Target, an antibiotic biosynthesis monooxygenase from Exiguobacterium: MIQLIARIKAHPGQAEQLAHVIEGVILPSRAESGCLTYQAHRAKNDTHVFYFYEQWRDQKAFDDHVASAHYQTYRTDSANLVSDRSLTFLQDVSK

Starting binder, a 124-residue nanobody: EVQLVESGGGLVKPGGSLRLSCAASGFTFSIAVMAWFRQAPGKEREFVSAIKRSGSTYYADSVKGRFTISRDNAKNSLYLQMNSLRAEDTAVYYCAASILPSDLVRLPGFYDYWGQGTLVTVSS

This is the structural model for those sequences.
């Protein structure tokens, strides 16, 4: 299982446009057969910061997501709106 | 765990040279787009240079001809040779990486992984 958090911050004045772009990638990503979880949230105390929590069945499923048309479109449409972007891959705390 | 660790920053006089290094781990370095960005106090982070998997290089106009980006895939390392340094080059320099193939190399939103930065000060 591949598990990650993505943190995305909008440029000043771009948060609502970024929210619309993010909204467009959610349902297509959840529809992928390898998608176990795909959630997008906005930080309560900073309206320019967004978080994705994602779980994919395996590495192949994650690679298929990255190669998908909806993911490529999301990255292209958001690139000019985002001032900071990071991915953190996770493992369960308990073995 | 992905890690990018910069080194080689320091204090240098105008006209001097420094070589920055970035040690990478936790991803397939050889397929990544690697880049340097910098941030001066009170300013937004700005693009300095990028190098694609193919070896194609990109430079901000302000550094072209003075800075040279390179990579060593066997050592999982990215380098920036900085020559003819100027006071306006003073900044924290960040190593960045993306596993996504694209020509959007100049945009900070393209990169997924960032180092903690190394300070370069150019002063008399």
């Amino acid at each position: 299982m591949i598990q990650l958090i993505a943190r995305i911050k909008a440029h000043p004045g771009q948060a609502e446009q970024l929210a619309h772009v993010i909204e467009g990638v959610i349902l297509p990503s959840r529809a992928e057969s390898g998608c176990l979880t795909y959630q997008a949230h906005r930080a309560k105390n900073d309206t320019h910061v967004f978080y994705f929590y994602e779980q994919w069945r395996d590495q192949k499923a994650f690679d298929d997501h990255v190669a998908s048309a909806h993911y490529q479109t999301y990255r292209t449409d958001s690139a000019n709106l985002v001032s900071d972007r990071s991915l953190t891959f996770l493992q369960d705390v308990s073995k | 765990e992905v890690q990018l660790v910069e080194s080689g920053g320091g204090l240098v006089k105008p006209g001097g040279s420094l070589r920055l290094s970035c040690a990478a781990s936790g991803f397939t370095f050889s397929i990544a787009v690697m880049a340097w960005f910098r941030q001066a106090p009170g300013k937004e982070r700005e693009f300095v240079s990028a190098i694609k998997r193919s070896g194609s290089t990109y430079y901000a106009d302000s550094v072209k001809g003075r800075f040279t980006i390179s990579r060593d895939n066997a050592k999982n390392s990215l380098y920036l040779q900085m020559n003819s340094l100027r006071a306006e080059d003073t900044a924290v320099y960040y190593c960045a990486a993306s596993i996504l193939p694209s020509d959007l190399v100049r945009l900070p939103g393209f990169y997924d992984y960032w180092g903690q930065g190394t300070l370069v000060t150019v002063s008399s």

The site combined the target's helical residues, including Phe62, Val66, Gln72, Arg75 and Ala79, with a strand carrying Arg85, Leu87 and Phe89. Numbering is sequential along each chain, and residues below belong to the binder unless marked as the target's. All structures and outcomes were computed, not measured. The starting nanobody could not be placed confidently on the target.

## Round 1

So here's the deal with p.Leu100Met plus p.Phe110Asn, both in CDR3: predicted binding improved, and both were kept. A credible pose appeared, with Met100 against target Tyr71, Gln72 and Arg75, and the Asn110 backbone hydrogen-bonded to that arginine. Neither substitution could be credited alone.

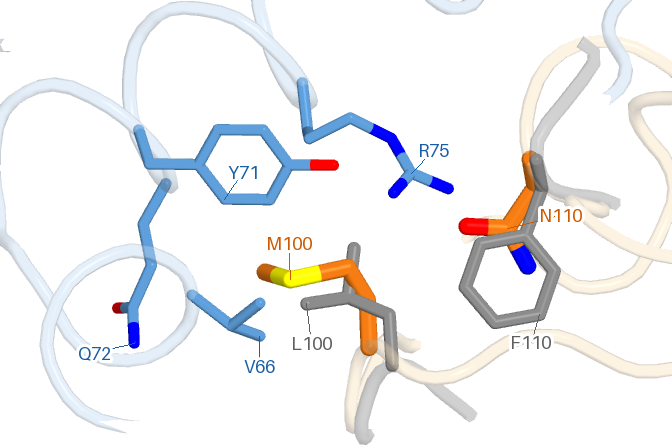
Shown are p.Leu100Met and p.Phe110Asn (old side chains gray, new orange) with target Tyr71, Gln72 and Arg75 (blue). Dashes in these pictures mark polar contacts in a single prediction; some don't hold up in repeat predictions, and the text doesn't count them.

## Round 2

With p.Met100Thr and p.Tyr113Val in CDR3, the predicted interaction suffered badly. Tyr113 had rested on target Leu87 and Phe89, and now no reliable pose remained. Shortening side chains against both helix and strand may have removed too much support.

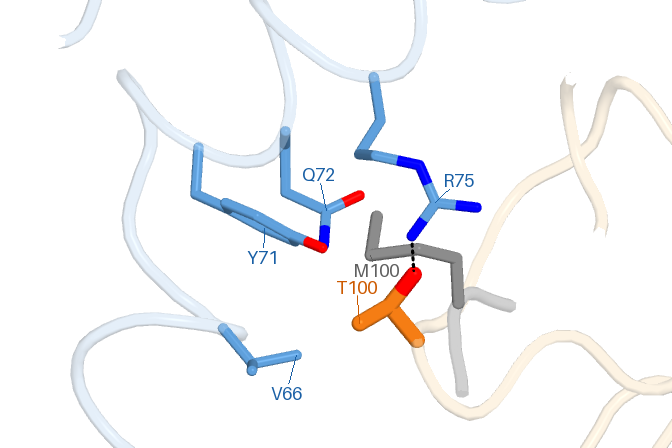
Here is p.Met100Thr with target Tyr71, Gln72 and Arg75.

## Round 3

Compared with the best design so far, p.Ala32Leu in CDR1 and p.Pro101Tyr in CDR3 produced looser predicted binding. Neither position touched the target consistently, before or after. The effect was probably indirect: Ile99 repacked, and Trp114 lost its hydrogen bond to the target's Arg85 backbone.

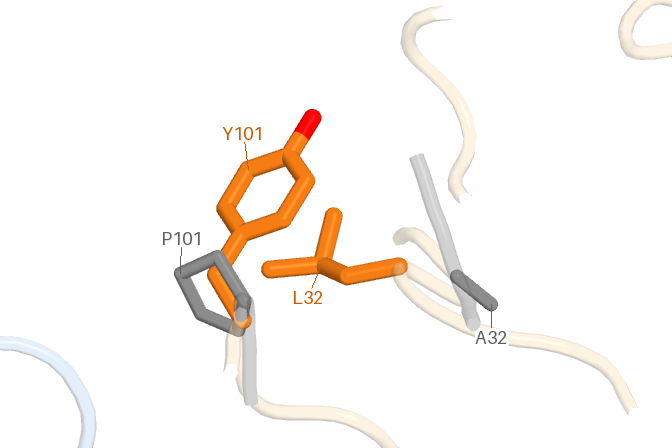
Both p.Ala32Leu and p.Pro101Tyr appear, with no target residue close enough to draw.

## Round 4

The p.Met100His, p.Tyr113Leu variant was predicted to bind about the same. His100 still reached target Gln72 and Arg75 but not Tyr71, while Leu113 only grazed target Leu87. The round 1 design stayed.

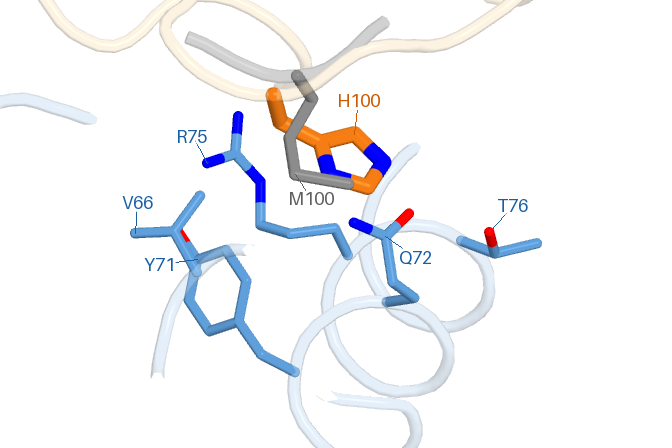
This is p.Met100His beside target Tyr71, Gln72 and Arg75.

## Round 5

The modelled interaction was essentially unaffected by p.Met100Gln with p.Tyr113Leu, and neither was kept. Gln100 leaned only on target Arg75 and Leu113 skimmed the strand, suggesting that methionine's wider reach was dispensable.

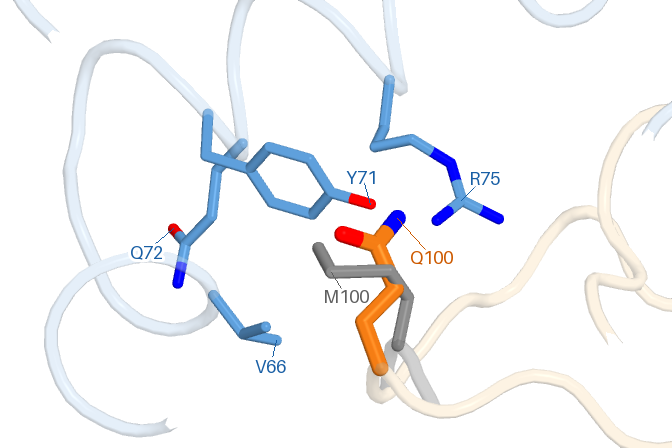
The view shows p.Met100Gln near target Gln72 and Arg75.

## Round 6

Against the best design so far, p.Phe29Ser in CDR1 with p.Tyr113Leu produced tighter predicted binding, and both were carried forward. Phe29 had lacked a steady partner, whereas Ser29 brushed target Gln59. Leu113 gave up most of tyrosine's packing, and Ile99 gained target Phe62. Since Leu113 had appeared in two neutral pairs, replacing an idle aromatic with serine plausibly helped, though that was never isolated.

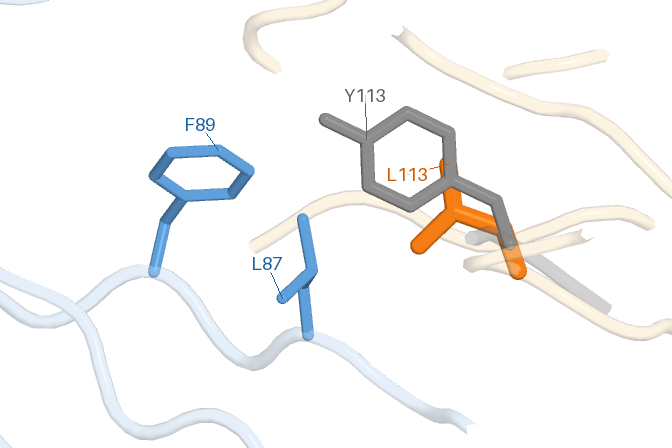
Here p.Tyr113Leu appears with target Leu87 and Phe89.

## Round 7

Here's the deal with p.Met100Ala plus p.Asn110Phe: expected binding stayed about level, and neither was adopted. Even alanine met target Arg75. Position 110 kept its hydrogen bond to that arginine, which came from the backbone and so needed no particular side chain.

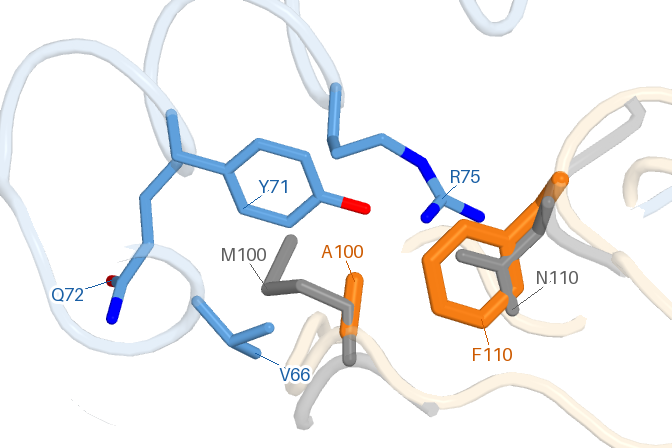
Shown are p.Met100Ala and p.Asn110Phe with target Gln72 and Arg75.

## Round 8

The computed interaction suffered heavily with p.Met100Gly and p.Asp112Met in CDR3. Met112 lay along target Arg85, Ser86 and Leu87 and kept the backbone hydrogen bond to that leucine, but aspartate's salt bridge to target Arg75 vanished. Gly100 hardly touched the helix. Losing the charge pair, the packing or both could explain the drop.

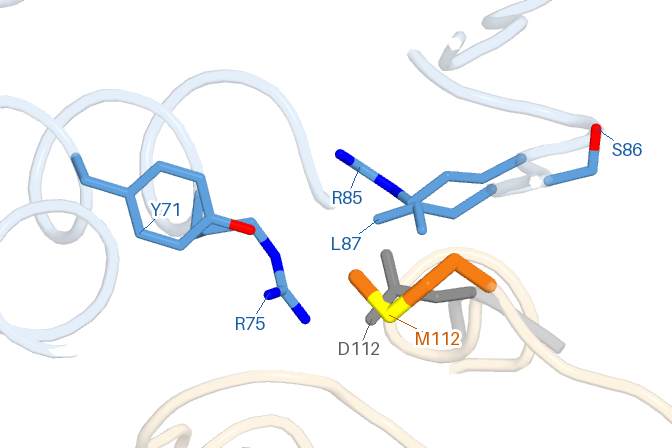
This is p.Asp112Met among target Arg75, Arg85, Ser86 and Leu87.

## Round 9

In CDR3, p.Ile99Tyr and p.Met100Val produced tighter predicted binding than the best design so far, and both were kept. Tyr99 added target Val66 to isoleucine's contacts with target Phe62 and Leu87, so a broad ring may have covered this hydrophobic patch better. Val100 retained target Arg75. Elsewhere, Glu1 reached target Phe89 and Phe27 reached target Gln59.

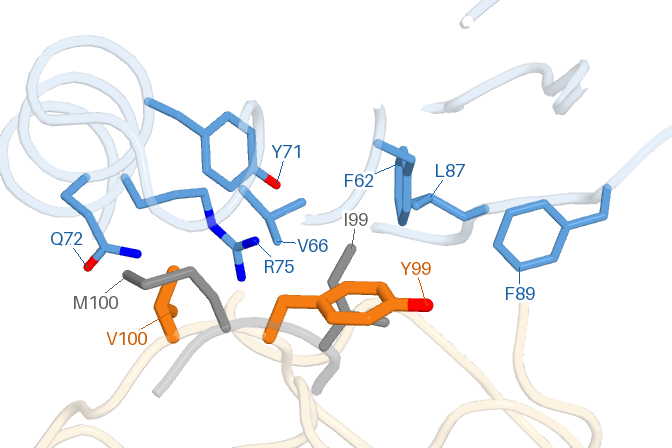
Here are p.Ile99Tyr and p.Met100Val with target Phe62, Val66, Arg75 and Leu87.

## Round 10

The CDR3 variant with p.Pro108Gly and p.Gly109Ser was predicted to bind worse. Ser109 added hydrogen bonds to the target backbone at Ala79 and Val82, while Gly108 lost proline's light touch on target Ser83 and Arg85. Perhaps the loop shape set by rigid proline and pliable glycine mattered more than the new bonds.

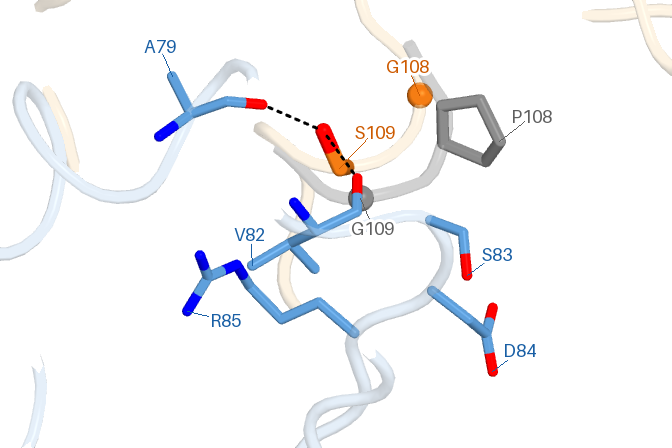
Both p.Pro108Gly and p.Gly109Ser appear near target Ala79, Val82 and Arg85.

## Round 11

The predicted interaction was largely unaffected by p.Tyr99Ile with p.Pro101Asp, so the round 9 design stayed. Ile99 let go of target Val66, and Asp101, like proline, merely brushed target Gln72. That cautioned against crediting round 9 to tyrosine alone.

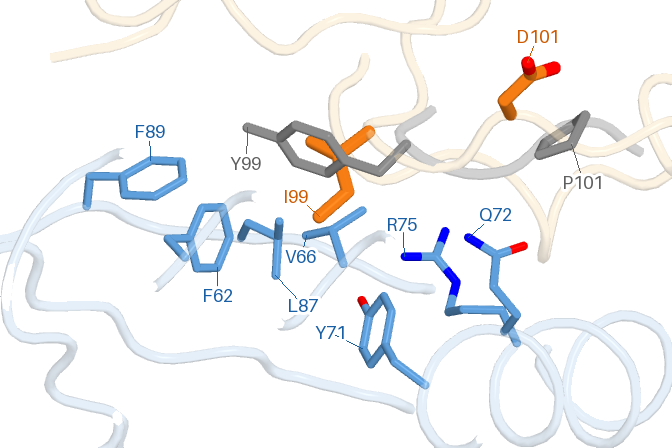
Shown are p.Tyr99Ile and p.Pro101Asp with target Phe62, Val66 and Gln72.

## Round 12

Relative to the best design so far, p.Pro108Ser and p.Gly109Asn produced far looser modelled binding. Asn109 hydrogen-bonded to the target backbone as serine had, Ser108 made no lasting contact, and Trp114 lost its bond to target Arg85. Disturbed loop geometry was again a reasonable guess.

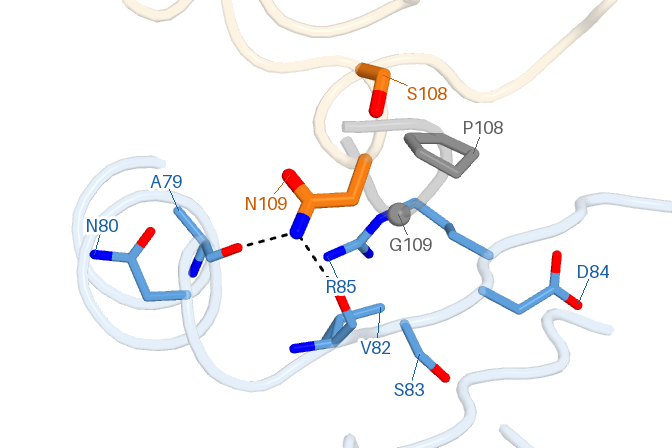
Here are p.Pro108Ser and p.Gly109Asn beside target Ala79, Val82 and Arg85.

## Round 13

So here's the deal with p.Phe27His in CDR1 plus p.Tyr99His: predicted binding was far worse. His27 stayed on target Gln59 and hydrogen-bonded to target Asp63. His99 kept target Val66 but lost target Phe62 and Leu87, suggesting that a small polar ring suited this greasy patch poorly.

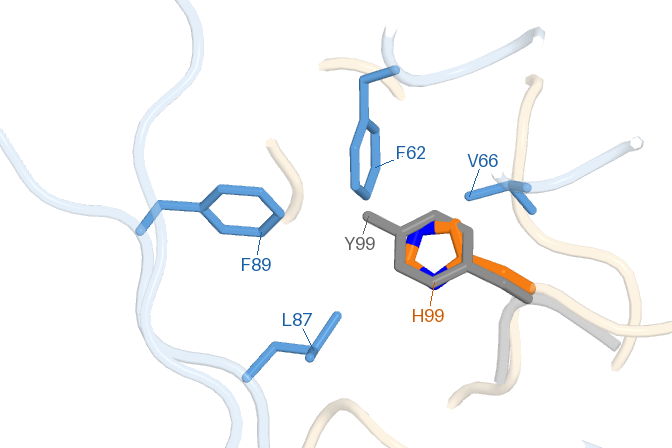
This is p.Tyr99His with target Phe62, Val66 and Leu87.

## Round 14

The modelled interaction suffered greatly with p.Gly109Gln and p.Asp112Glu. Gln109 gained a hydrogen bond to the target's Ala79 backbone. Glu112 preserved the salt bridge to target Arg75 but lost the backbone bond to target Leu87, and the pose shifted. Keeping the charge apparently could not offset the extra bulk at one or both positions.

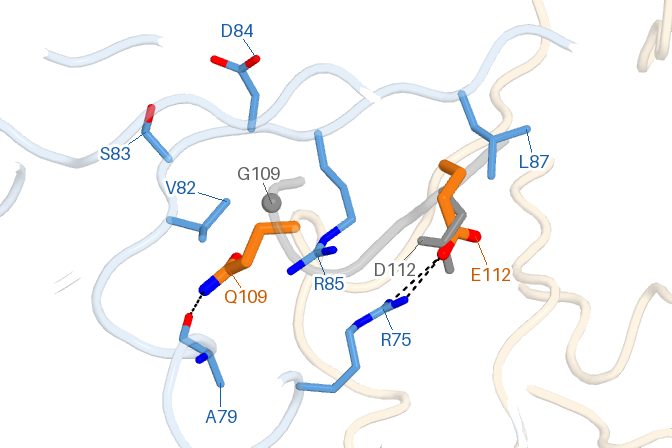
Both p.Gly109Gln and p.Asp112Glu appear with target Arg75, Ala79 and Leu87.

## Round 15

In CDR3, p.Leu107Arg and p.Asp112Asn produced much looser predicted binding than the best design so far. No dependable pose survived. Leu107 had lightly touched target Ala79 and Asn80. Adding a positive charge while neutralizing the partner of target Arg75 probably clashed with this arginine-bearing surface.

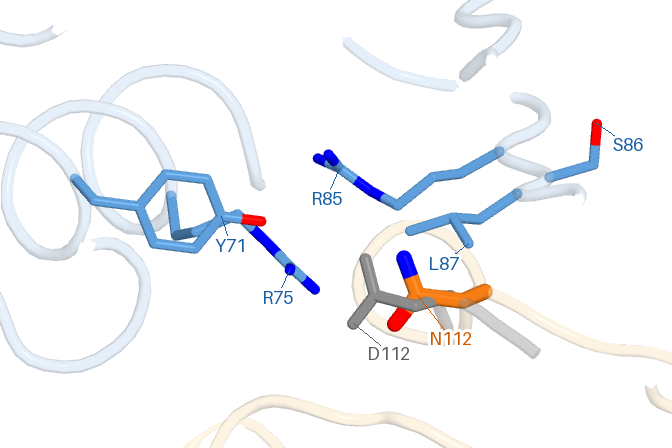
Here is p.Asp112Asn with target Arg75, Arg85 and Leu87.

## Round 16

The CDR3 variant with p.Tyr111Ile and p.Leu113Tyr was predicted to bind better, and both were kept. Tyr113 again covered target Leu87 and Phe89, which leucine had only skimmed, while position 111 remained peripheral. New hydrogen bonds joined Tyr99 to target Gln72 and Asn110 to target Ala79, although Asp112 and Trp114 lost theirs to the strand. Given leucine's earlier showing, any benefit from Tyr113 probably depended on its surroundings.

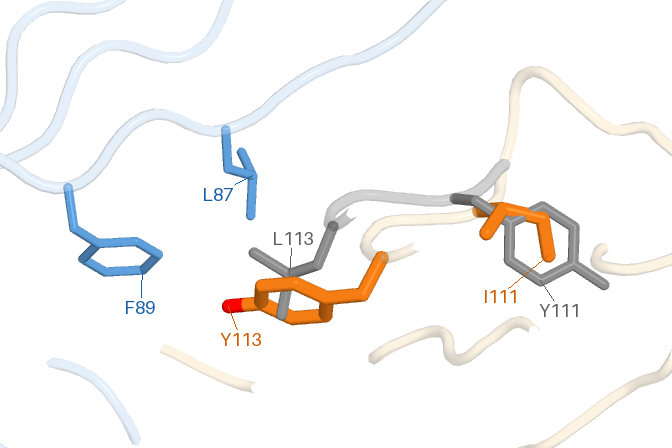
Shown are p.Tyr111Ile and p.Leu113Tyr with target Leu87 and Phe89.

## Round 17

The predicted interaction suffered severely with p.Tyr99Leu and p.Pro101Tyr. Leu99 held target Phe62 but lost target Val66 and the bond to target Gln72, which Tyr101 only grazed. The binder shifted, and new CDR1 hydrogen bonds to target Gln59 and Asp63 evidently did not compensate.

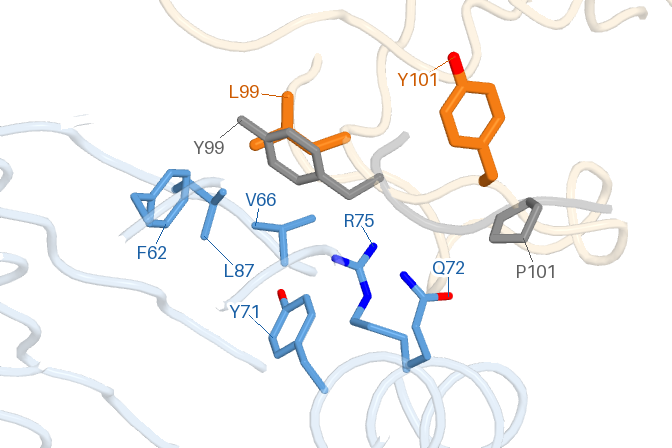
Here are p.Tyr99Leu and p.Pro101Tyr near target Phe62, Val66 and Gln72.

## Round 18

Compared with the best design so far, p.Lys52Arg in CDR2 with p.Tyr99Leu produced far looser computed binding. Position 52 made no stable contact either way, while the pose shifted and the losses of round 17 recurred. That pointed to Leu99. Since isoleucine had been tolerated in an earlier background, shape or context seemed to matter beyond hydrophobicity.

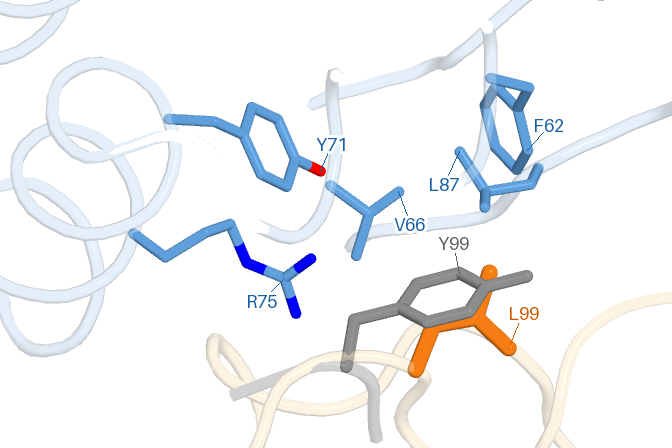
This is p.Tyr99Leu beside target Phe62, Val66 and Leu87.

## What the predictions favored

The overall best came from round 16, with a confident modelled interface and far better predicted binding than the start: EVQLVESGGGLVKPGGSLRLSCAASGFTSSIAVMAWFRQAPGKEREFVSAIKRSGSTYYADSVKGRFTISRDNAKNSLYLQMNSLRAEDTAVYYCAASYVPSDLVRLPGNIDYWGQGTLVTVSS

It carried p.Phe29Ser, p.Ile99Tyr, p.Leu100Val, p.Phe110Asn and p.Tyr111Ile.

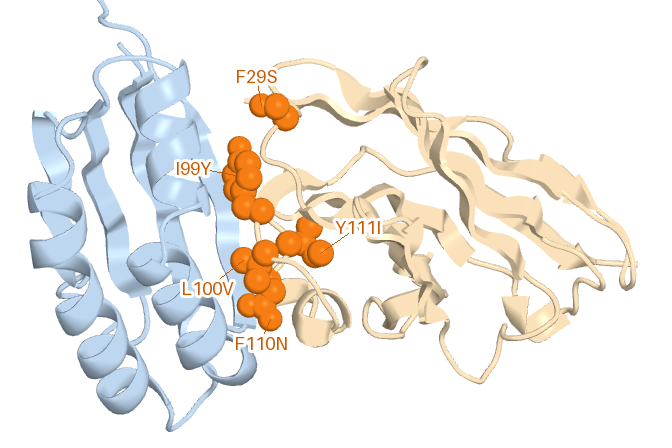
The whole final complex has the target in pale blue, the binder in pale orange and the changed side chains as orange spheres.

The predictions favored an interface carried by CDR3: tyrosine at 99 over target Phe62 and Val66, aspartate at 112 paired with target Arg75 and, in the final context, tyrosine at 113 on target Leu87 and Phe89. They also favored retaining Pro108 and Gly109, with the glycine backbone bonded to target Arg85. Leu104, Leu107 and Asn110 added contacts around target Ala79 and Asn80, while CDR1's Phe27 and Ser30 met target Gln59 and Asp63. Position 100 accepted varied side chains that reached target Arg75.

The choices to avoid, all judged from paired substitutions, were leucine or histidine at 99, glycine or threonine at 100, replacing Asp112 and disturbing Pro108 and Gly109. Extra hydrogen bonds alone were a poor guide to predicted binding.